Q: The target is an ankyrin repeat-containing protein from Phytophthora: METPLLLRVKLALSPDFEAFPHVIQYVSDLLLPRTIDGAIYNDLHRIKKVYEPFLPRTVGAMDGAAARGRLDILQSLQSAHREGCSSAAFVGAAAHAHLDVIWWLNEFYESLARPAEMVNAAARNGHVQVVEFLRRKLNREELVSALEVATASGHRNVAELLRVKLIGD

The starting nanobody is: QVKLQESGGGLVQPGESLTLSCAVSVRLSSLGIVGWYRQAPGKQREMVASIYASGSTRYLDSVKGRFTVSRDNTKNTVKLQMNSLKPEDTAIYYCNAKEYDGLDVYQYWGQGTQVTVSS

In silico complex, binder last:
Amino acid sequence: METPLLLRVKLALSPDFEAFPHVIQYVSDLLLPRTIDGAIYNDLHRIKKVYEPFLPRTVGAMDGAAARGRLDILQSLQSAHREGCSSAAFVGAAAHAHLDVIWWLNEFYESLARPAEMVNAAARNGHVQVVEFLRRKLNREELVSALEVATASGHRNVAELLRVKLIGD
Amino acid sequence: QVKLQESGGGLVQPGESLTLSCAVSVRLSSLGIVGWYRQAPGKQREMVASIYASGSTRYLDSVKGRFTVSRDNTKNTVKLQMNSLKPEDTAIYYCNAKEYDGLDVYQYWGQGTQVTVSS
Repeated sequence: METPLLLRVKLALSPDFEAFPHVIQYVSDLLLPRTIDGAIYNDLHRIKKVYEPFLPRTVGAMDGAAARGRLDILQSLQSAHREGCSSAAFVGAAAHAHLDVIWWLNEFYESLARPAEMVNAAARNGHVQVVEFLRRKLNREELVSALEVATASGHRNVAELLRVKLIGD
Repeated sequence: QVKLQESGGGLVQPGESLTLSCAVSVRLSSLGIVGWYRQAPGKQREMVASIYASGSTRYLDSVKGRFTVSRDNTKNTVKLQMNSLKPEDTAIYYCNAKEYDGLDVYQYWGQGTQVTVSS
């Protein structure tokens, strides 16, 4: 739960609880997310301002922004965000067909690309363009796995693409 | 095989504008990213502005709000509108294209066009 709930806790507590700041802080701490990442990738400026000094930043900020196609947030983070991203950024971008994010990530975080996982995520979600974009990076076993995922997920056009590549090439 | 040809450079006064143009020998839709880099004397080449096949753009912080990159798929050209030019914008400007085969990238460079902003 993002920090808007914590603001509601502050507002919901009566002025009488102001005499018990340790109780207010304890309740707030129990409800706080463990990182500021969600506020970053959801672009929640007010919550970032209040809680950024108190919550750590992790790879989850870029991972979350990548999965959401927020190239603007990724670009703004690059100069100040030493934590970088994880391979989940690539997989999340593939899962949601954010090709420009994949290209941006490949420019700066190339070693984190995971083509087989990315194709499986794209195949599960029916993203033919992403599957076609990445399929040449897969060996036969990985292509069969992606075909099984596409078939199980009901994406006939992705499954046909993968069958043609397995037979024709 | 991808050929890039820049044009539109020149000498201007501070505060003036220039438009750089890059003619591309293939369909722009076949390229993932096309854009502009620059190299000032004694400095390393740096990205100035890029435009993705999706239409998304990326800018160097010092040029945001002054420079605009755009593409014309009909003419196979990429343009850089440079407004409010400053002496520190003086550099050779290069057109760059990135062609992706999966995650493999092939880069192509133009020959460069000089932009000089007098002090």

A: All complexes described here are models, and the binding outcomes are predicted from them, not measured.

Q: Numbering each chain sequentially, what does Tyr52Lys + Ser56Gln in the binder's CDR2 do?

A: Predicted binding is much weaker than for the starting design, our reference. Binder Tyr52 originally rests against target Leu71, Asp100 and Trp103, while binder Ser56 hydrogen-bonds to that aspartate. The variant has no reliable pose, plausibly because lysine cannot replace a broad aromatic surface.

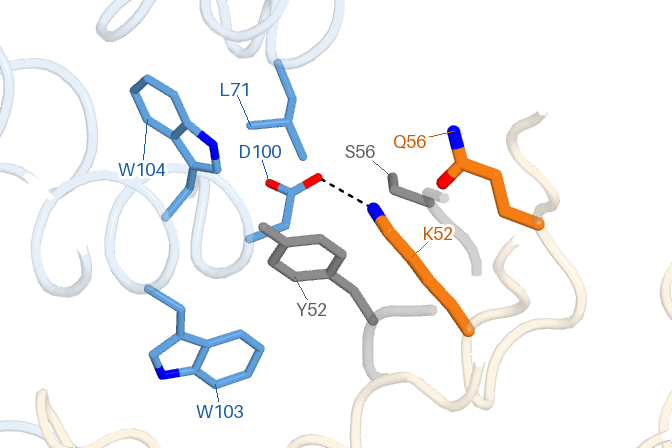
Tyr52Lys + Ser56Gln, with old side chains gray, new ones orange, and target Leu71, Asp100, Trp103 and Trp104 blue. Dashes in these pictures mark polar contacts in a single prediction; the description keeps to bonds found in a majority of the models.

Q: What about Gly32Ser + Ser54Ile, in CDR1 and CDR2?

A: The predicted effect is negative. Binder Ser32 gains contact with target Trp103, but binder Ala53 loses it, and binder Leu103 leaves target Phe133. Isoleucine also replaces Ser54's hydrogen bond to target Asp100 with nonpolar contact, probably a poor exchange beside a charged group.

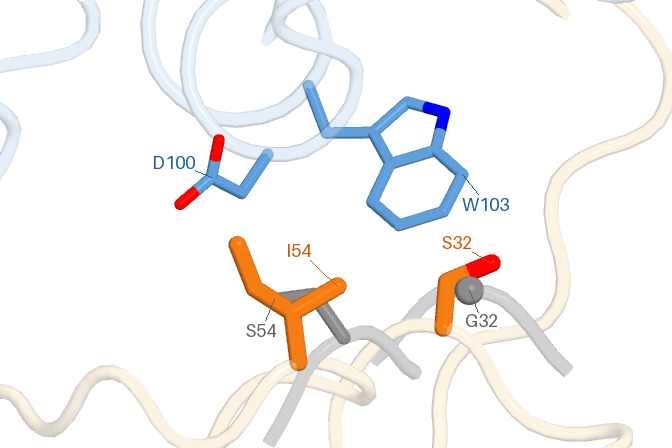
Gly32Ser + Ser54Ile beside target Asp100 and Trp103.

Q: How does Tyr52Thr + Ser56Thr fare?

A: It is strongly disfavored by the calculation, and its placement is uncertain. Threonine preserves a hydroxyl at binder position 56, but at 52 it is probably too short to cover target Leu71 and Trp103.

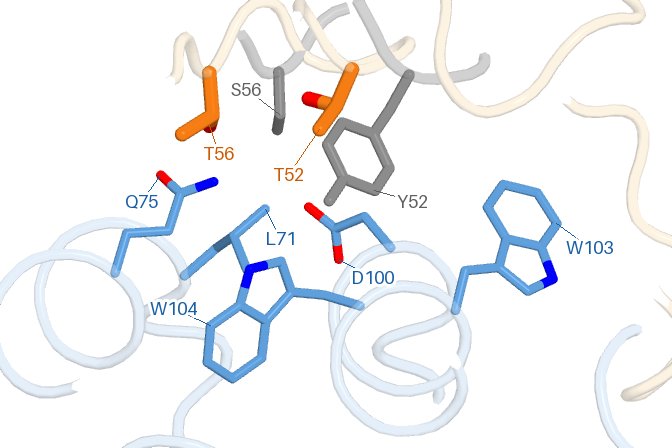
Tyr52Thr + Ser56Thr near target Leu71, Asp100 and Trp103.

Q: And Ser54Arg + Leu103Ile, which reaches into CDR3?

A: Predicted binding is far weaker, with no dependable pose. In the reference, binder Leu103 nestles against target Asn106, Phe133 and Leu134. Isoleucine branches closer to the backbone and may fit poorly there, while arginine may be too long to replace serine's bond to target Asp100.

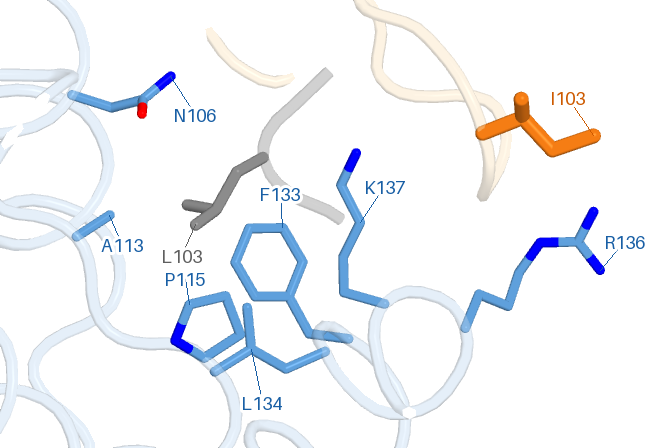
Leu103Ile overlaid on the reference pose, near target Asn106, Phe133 and Leu134.

Q: What happens with Leu103Met + Asp104Glu?

A: This pair is predicted to impair binding. Binder Asp104 normally forms a salt bridge with target Lys137. The changes preserve hydrophobicity and charge respectively, so shape or reach may matter, but the model is too uncertain to show how.

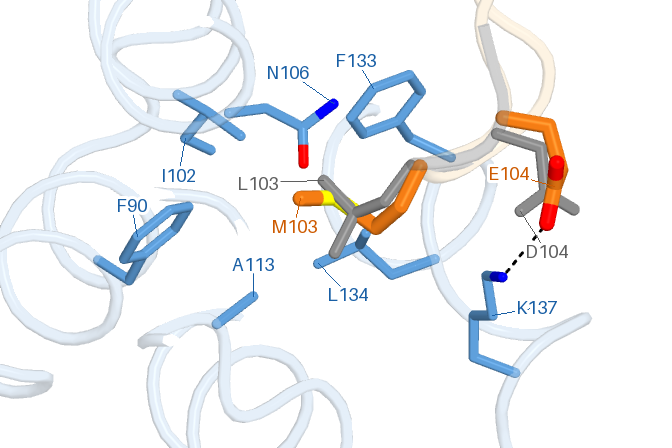
Leu103Met + Asp104Glu with target Phe133, Leu134 and Lys137.

Q: What does Tyr100Trp + Leu103Ser do?

A: The predicted effect is strongly negative, and no clear pose emerges. Binder Tyr100 lies against target Trp103 in the reference. A larger ring might crowd that contact, while serine gives up leucine's hydrophobic bulk.

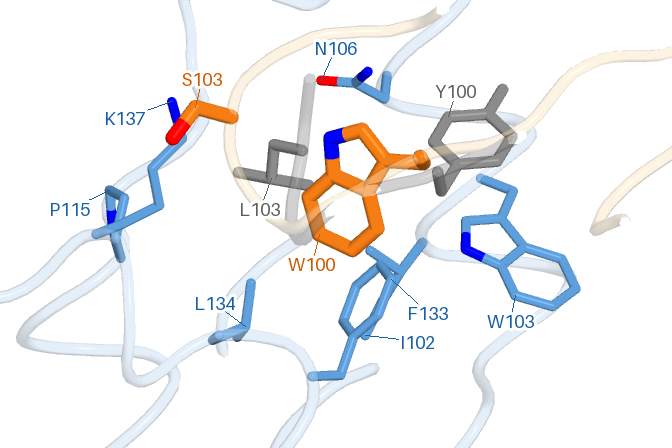
Tyr100Trp + Leu103Ser overlaid on the reference pose, near target Trp103, Phe133 and Leu134.

Q: How about Gly32Leu + Gly102Phe?

A: The calculation heavily disfavors it. In the reference, binder Gly32 grazes target Trp103, and binder Gly102 shares a backbone hydrogen bond with target Phe133. The new contacts are uncertain, but large side chains may clash or restrict loop shapes that glycine allows.

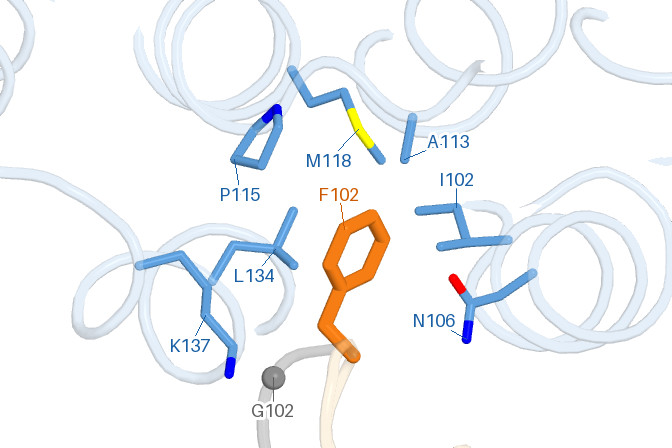
Gly102Phe among target Pro115, Met118 and Leu134.

Q: And Tyr52Lys + Ser54Asp?

A: Predicted binding is much weaker, without a trustworthy pose. The binder loses its ring against target Trp103, and a hydrogen-bond donor beside target Asp100 becomes a negative charge, which probably repels it.

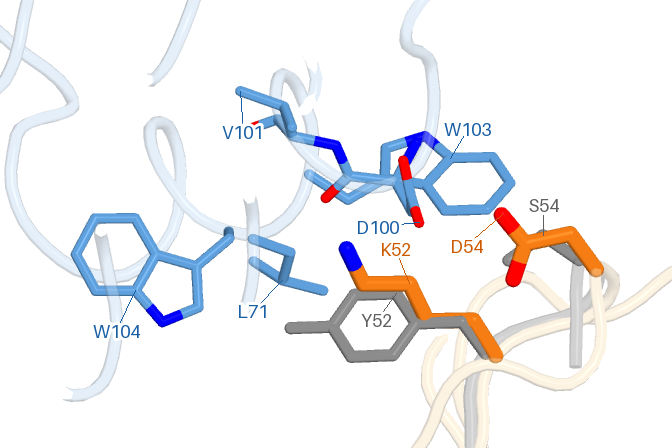
Tyr52Lys + Ser54Asp overlaid on the reference pose, beside target Leu71, Asp100 and Trp103.

Q: What comes of Gly32Tyr + Thr57Tyr?

A: It is predicted to impair binding severely. The original residues only brush target Trp103 and Gln75, respectively. There may be no room for tyrosine at one or both sites, though the variant cannot be placed well enough to tell.

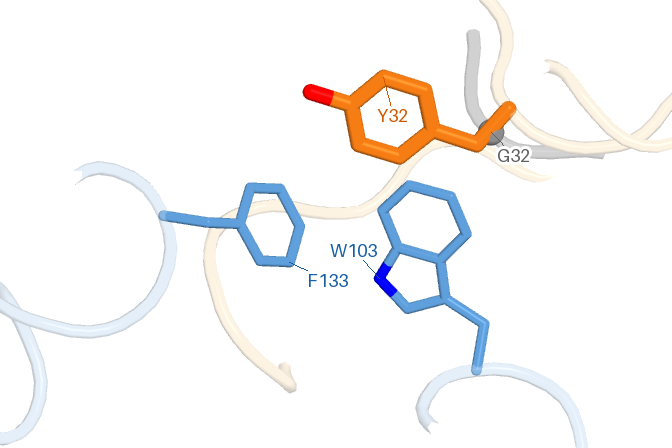
Gly32Tyr beside target Trp103 and Phe133.

Q: How does Ser56Tyr + Gly102Arg compare?

A: Predicted binding is far weaker, and the pose is unresolved. Both changes put bulk where small residues hydrogen-bond to the target, at its Asp100 and Phe133, so crowding is a plausible cause.

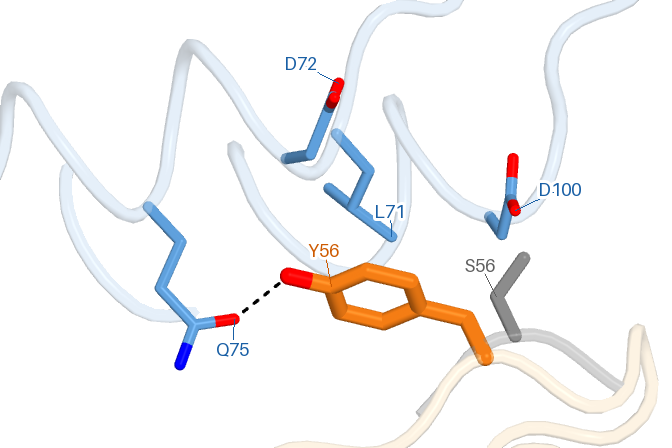
Ser56Tyr near target Leu71, Gln75 and Asp100.

Q: What if the changes are Gly102Phe + Leu103Ser?

A: The predicted effect is again strongly negative. No pose is convincing, but phenylalanine may disturb the backbone bond to target Phe133 without making up for leucine's packing against target Phe133 and Leu134.

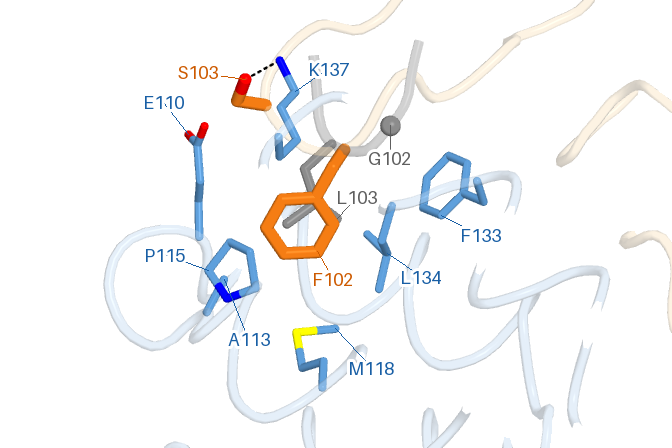
Gly102Phe + Leu103Ser with target Met118, Phe133 and Leu134.

Q: And Ser56His + Leu103Asp?

A: This variant is strongly disfavored by the calculation, leaving its contacts unclear. Burying aspartate against target Phe133 and Leu134 would probably be costly, and histidine may not reproduce serine's bond to target Asp100.

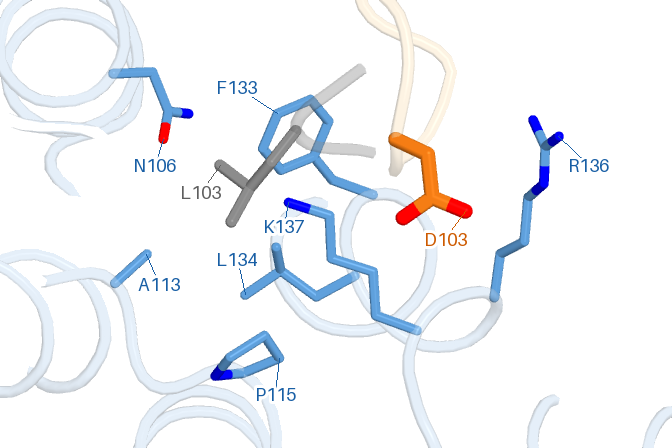
Leu103Asp near target Asn106, Phe133 and Leu134.

Q: What about Arg58Lys + Leu103Val?

A: Predicted binding is much weaker, with no settled pose. Binder Arg58, in CDR2, lies along target Gln75, Trp104 and Phe108 and forms a salt bridge with target Glu107. Lysine keeps the charge but lacks arginine's flat tip, and valine may fall short of leucine's hydrophobic patch.

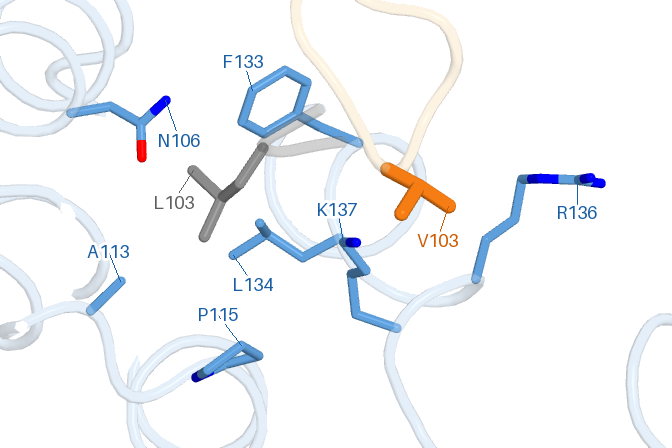
Leu103Val overlaid on the reference pose, near target Asn106, Phe133 and Leu134.

Q: How does Leu103Ser + Asp104Glu turn out?

A: It is predicted to impair binding greatly, so the starting design remains the reference. With no reliable pose, the inference is that serine leaves target Phe133 and Leu134 poorly covered, while glutamate may shift the salt bridge to target Lys137.

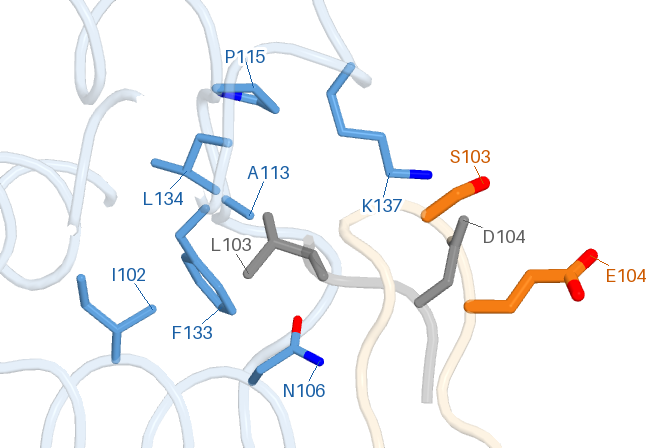
Leu103Ser + Asp104Glu overlaid on the reference pose, with target Phe133, Leu134 and Lys137.

Q: What happens with Arg58Met + Tyr100Phe?

A: Predicted binding is stronger, and this variant becomes the reference. Binder Met58 gives up the salt bridge to target Glu107 and contact with target Phe108, keeps target Gln75 and Trp104, and reaches target Leu71. Its flexible, nonpolar chain may suit that largely hydrophobic helical surface.

Binder Phe100 still meets target Trp103, so that contact does not seem to need tyrosine's hydroxyl. Elsewhere, binder Tyr59 gains a backbone hydrogen bond to target Gln75, while binder Leu103 loses contact with target Phe133. Since the changes come together, neither can be credited alone.

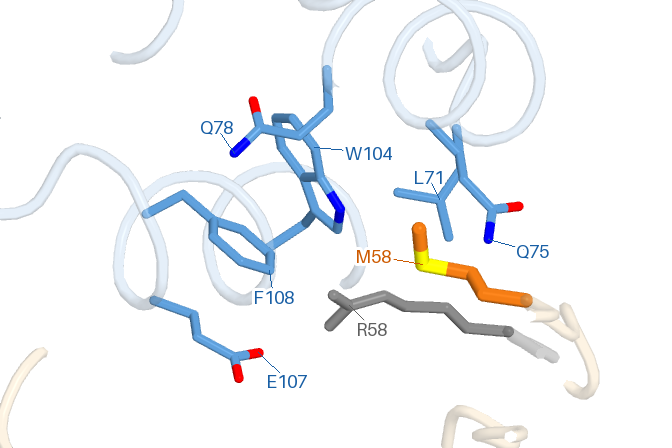
Arg58Met among target Leu71, Gln75, Trp104 and Glu107.

Q: From there, what does Gly32Ala + Ala53Leu do?

A: The calculation favors it, and both changes carry into the new reference. Binder positions 32 and 53 only skim target Trp103 beforehand; now both pack against it, and binder Phe100 also reaches target Asn106.

The added nonpolar surface probably encloses the tryptophan ring more fully. Alanine may be about the size that position 32 accommodates, although the disfavored serine, leucine and tyrosine variants each carry a second change too.

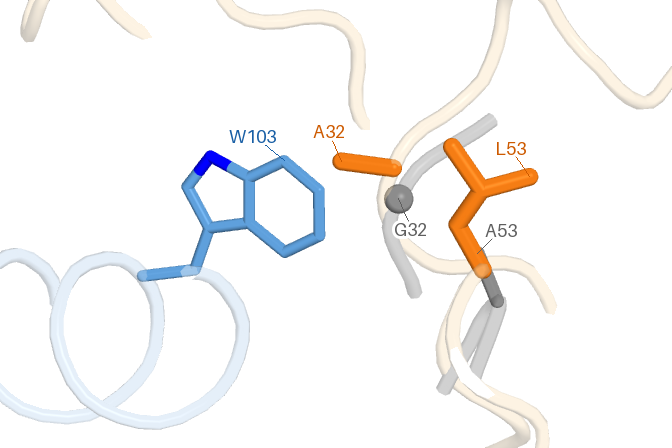
Gly32Ala + Ala53Leu around target Trp103.

Q: And Asp104Ala + Val105Lys, in CDR3?

A: The predicted effect is positive, making this the reference. Binder position 104 loses its salt bridge to target Lys137, and alanine makes no lasting contact. Binder Lys105 only brushes target Asn106 and Glu107, where valine had no stable partner.

These local contacts do not explain the gain. Binder Lys98 now meets target Glu107, however, and binder Leu103 reaches target Met118, suggesting that the loop settles differently.

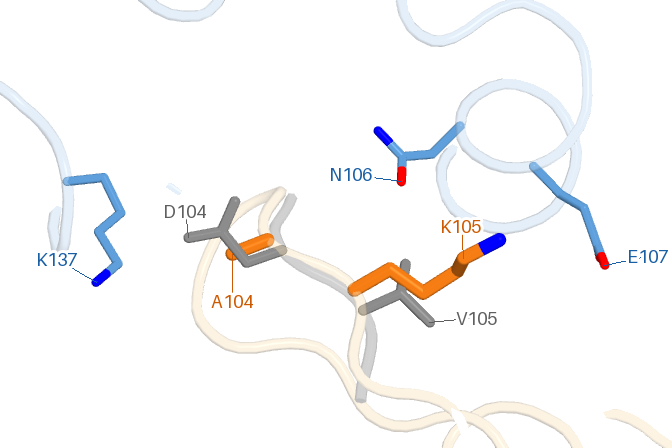
Asp104Ala + Val105Lys near target Asn106, Glu107 and Lys137.

Q: Which design is best overall?

A: The one carrying Gly32Ala + Ala53Leu + Arg58Met + Tyr100Phe + Asp104Ala + Val105Lys. Its predicted binding is much stronger than the starting design's, and its interface is modeled with moderate confidence.

Its sequence is: QVKLQESGGGLVQPGESLTLSCAVSVRLSSLAIVGWYRQAPGKQREMVASIYLSGSTMYLDSVKGRFTVSRDNTKNTVKLQMNSLKPEDTAIYYCNAKEFDGLAKYQYWGQGTQVTVSS

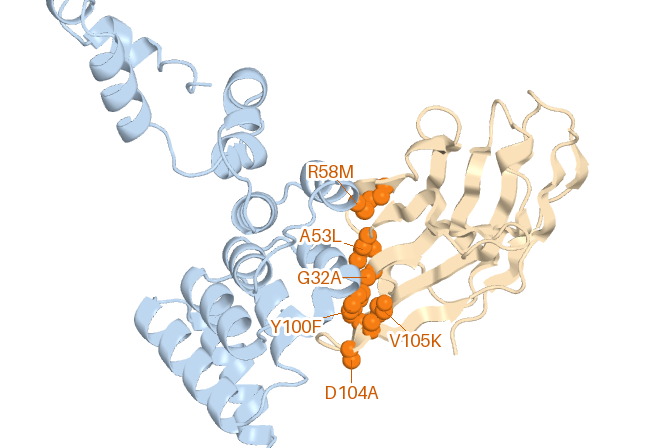
The final complex, with the target pale blue, the binder pale orange, and side chains that differ from the start as orange spheres.

Q: What does this target want from a binder?

A: The predictions favor nonpolar packing around target Trp103, from aromatic rings at binder positions 52 and 100, a small alanine at 32 and leucine at 53. Binder Met58 extends that surface over target Leu71 and Trp104. Binder Leu103 covers a second patch, formed in the final model by target Pro115, Met118, Phe133 and Leu134. Polar partners complete the interface: binder Ser54 with target Asp100, the backbone bond of binder Tyr59 with target Gln75, binder Lys98 with target Glu107, and binder Asp101 with target Arg136 and Lys137.

The predictions disfavor variants that replace binder Tyr52 or Leu103, or put bulky residues at 32, 54, 56 or 102, whereas the original salt bridges at 58 and 104 appear dispensable. Because all changes come in pairs, each single-position preference remains an inference.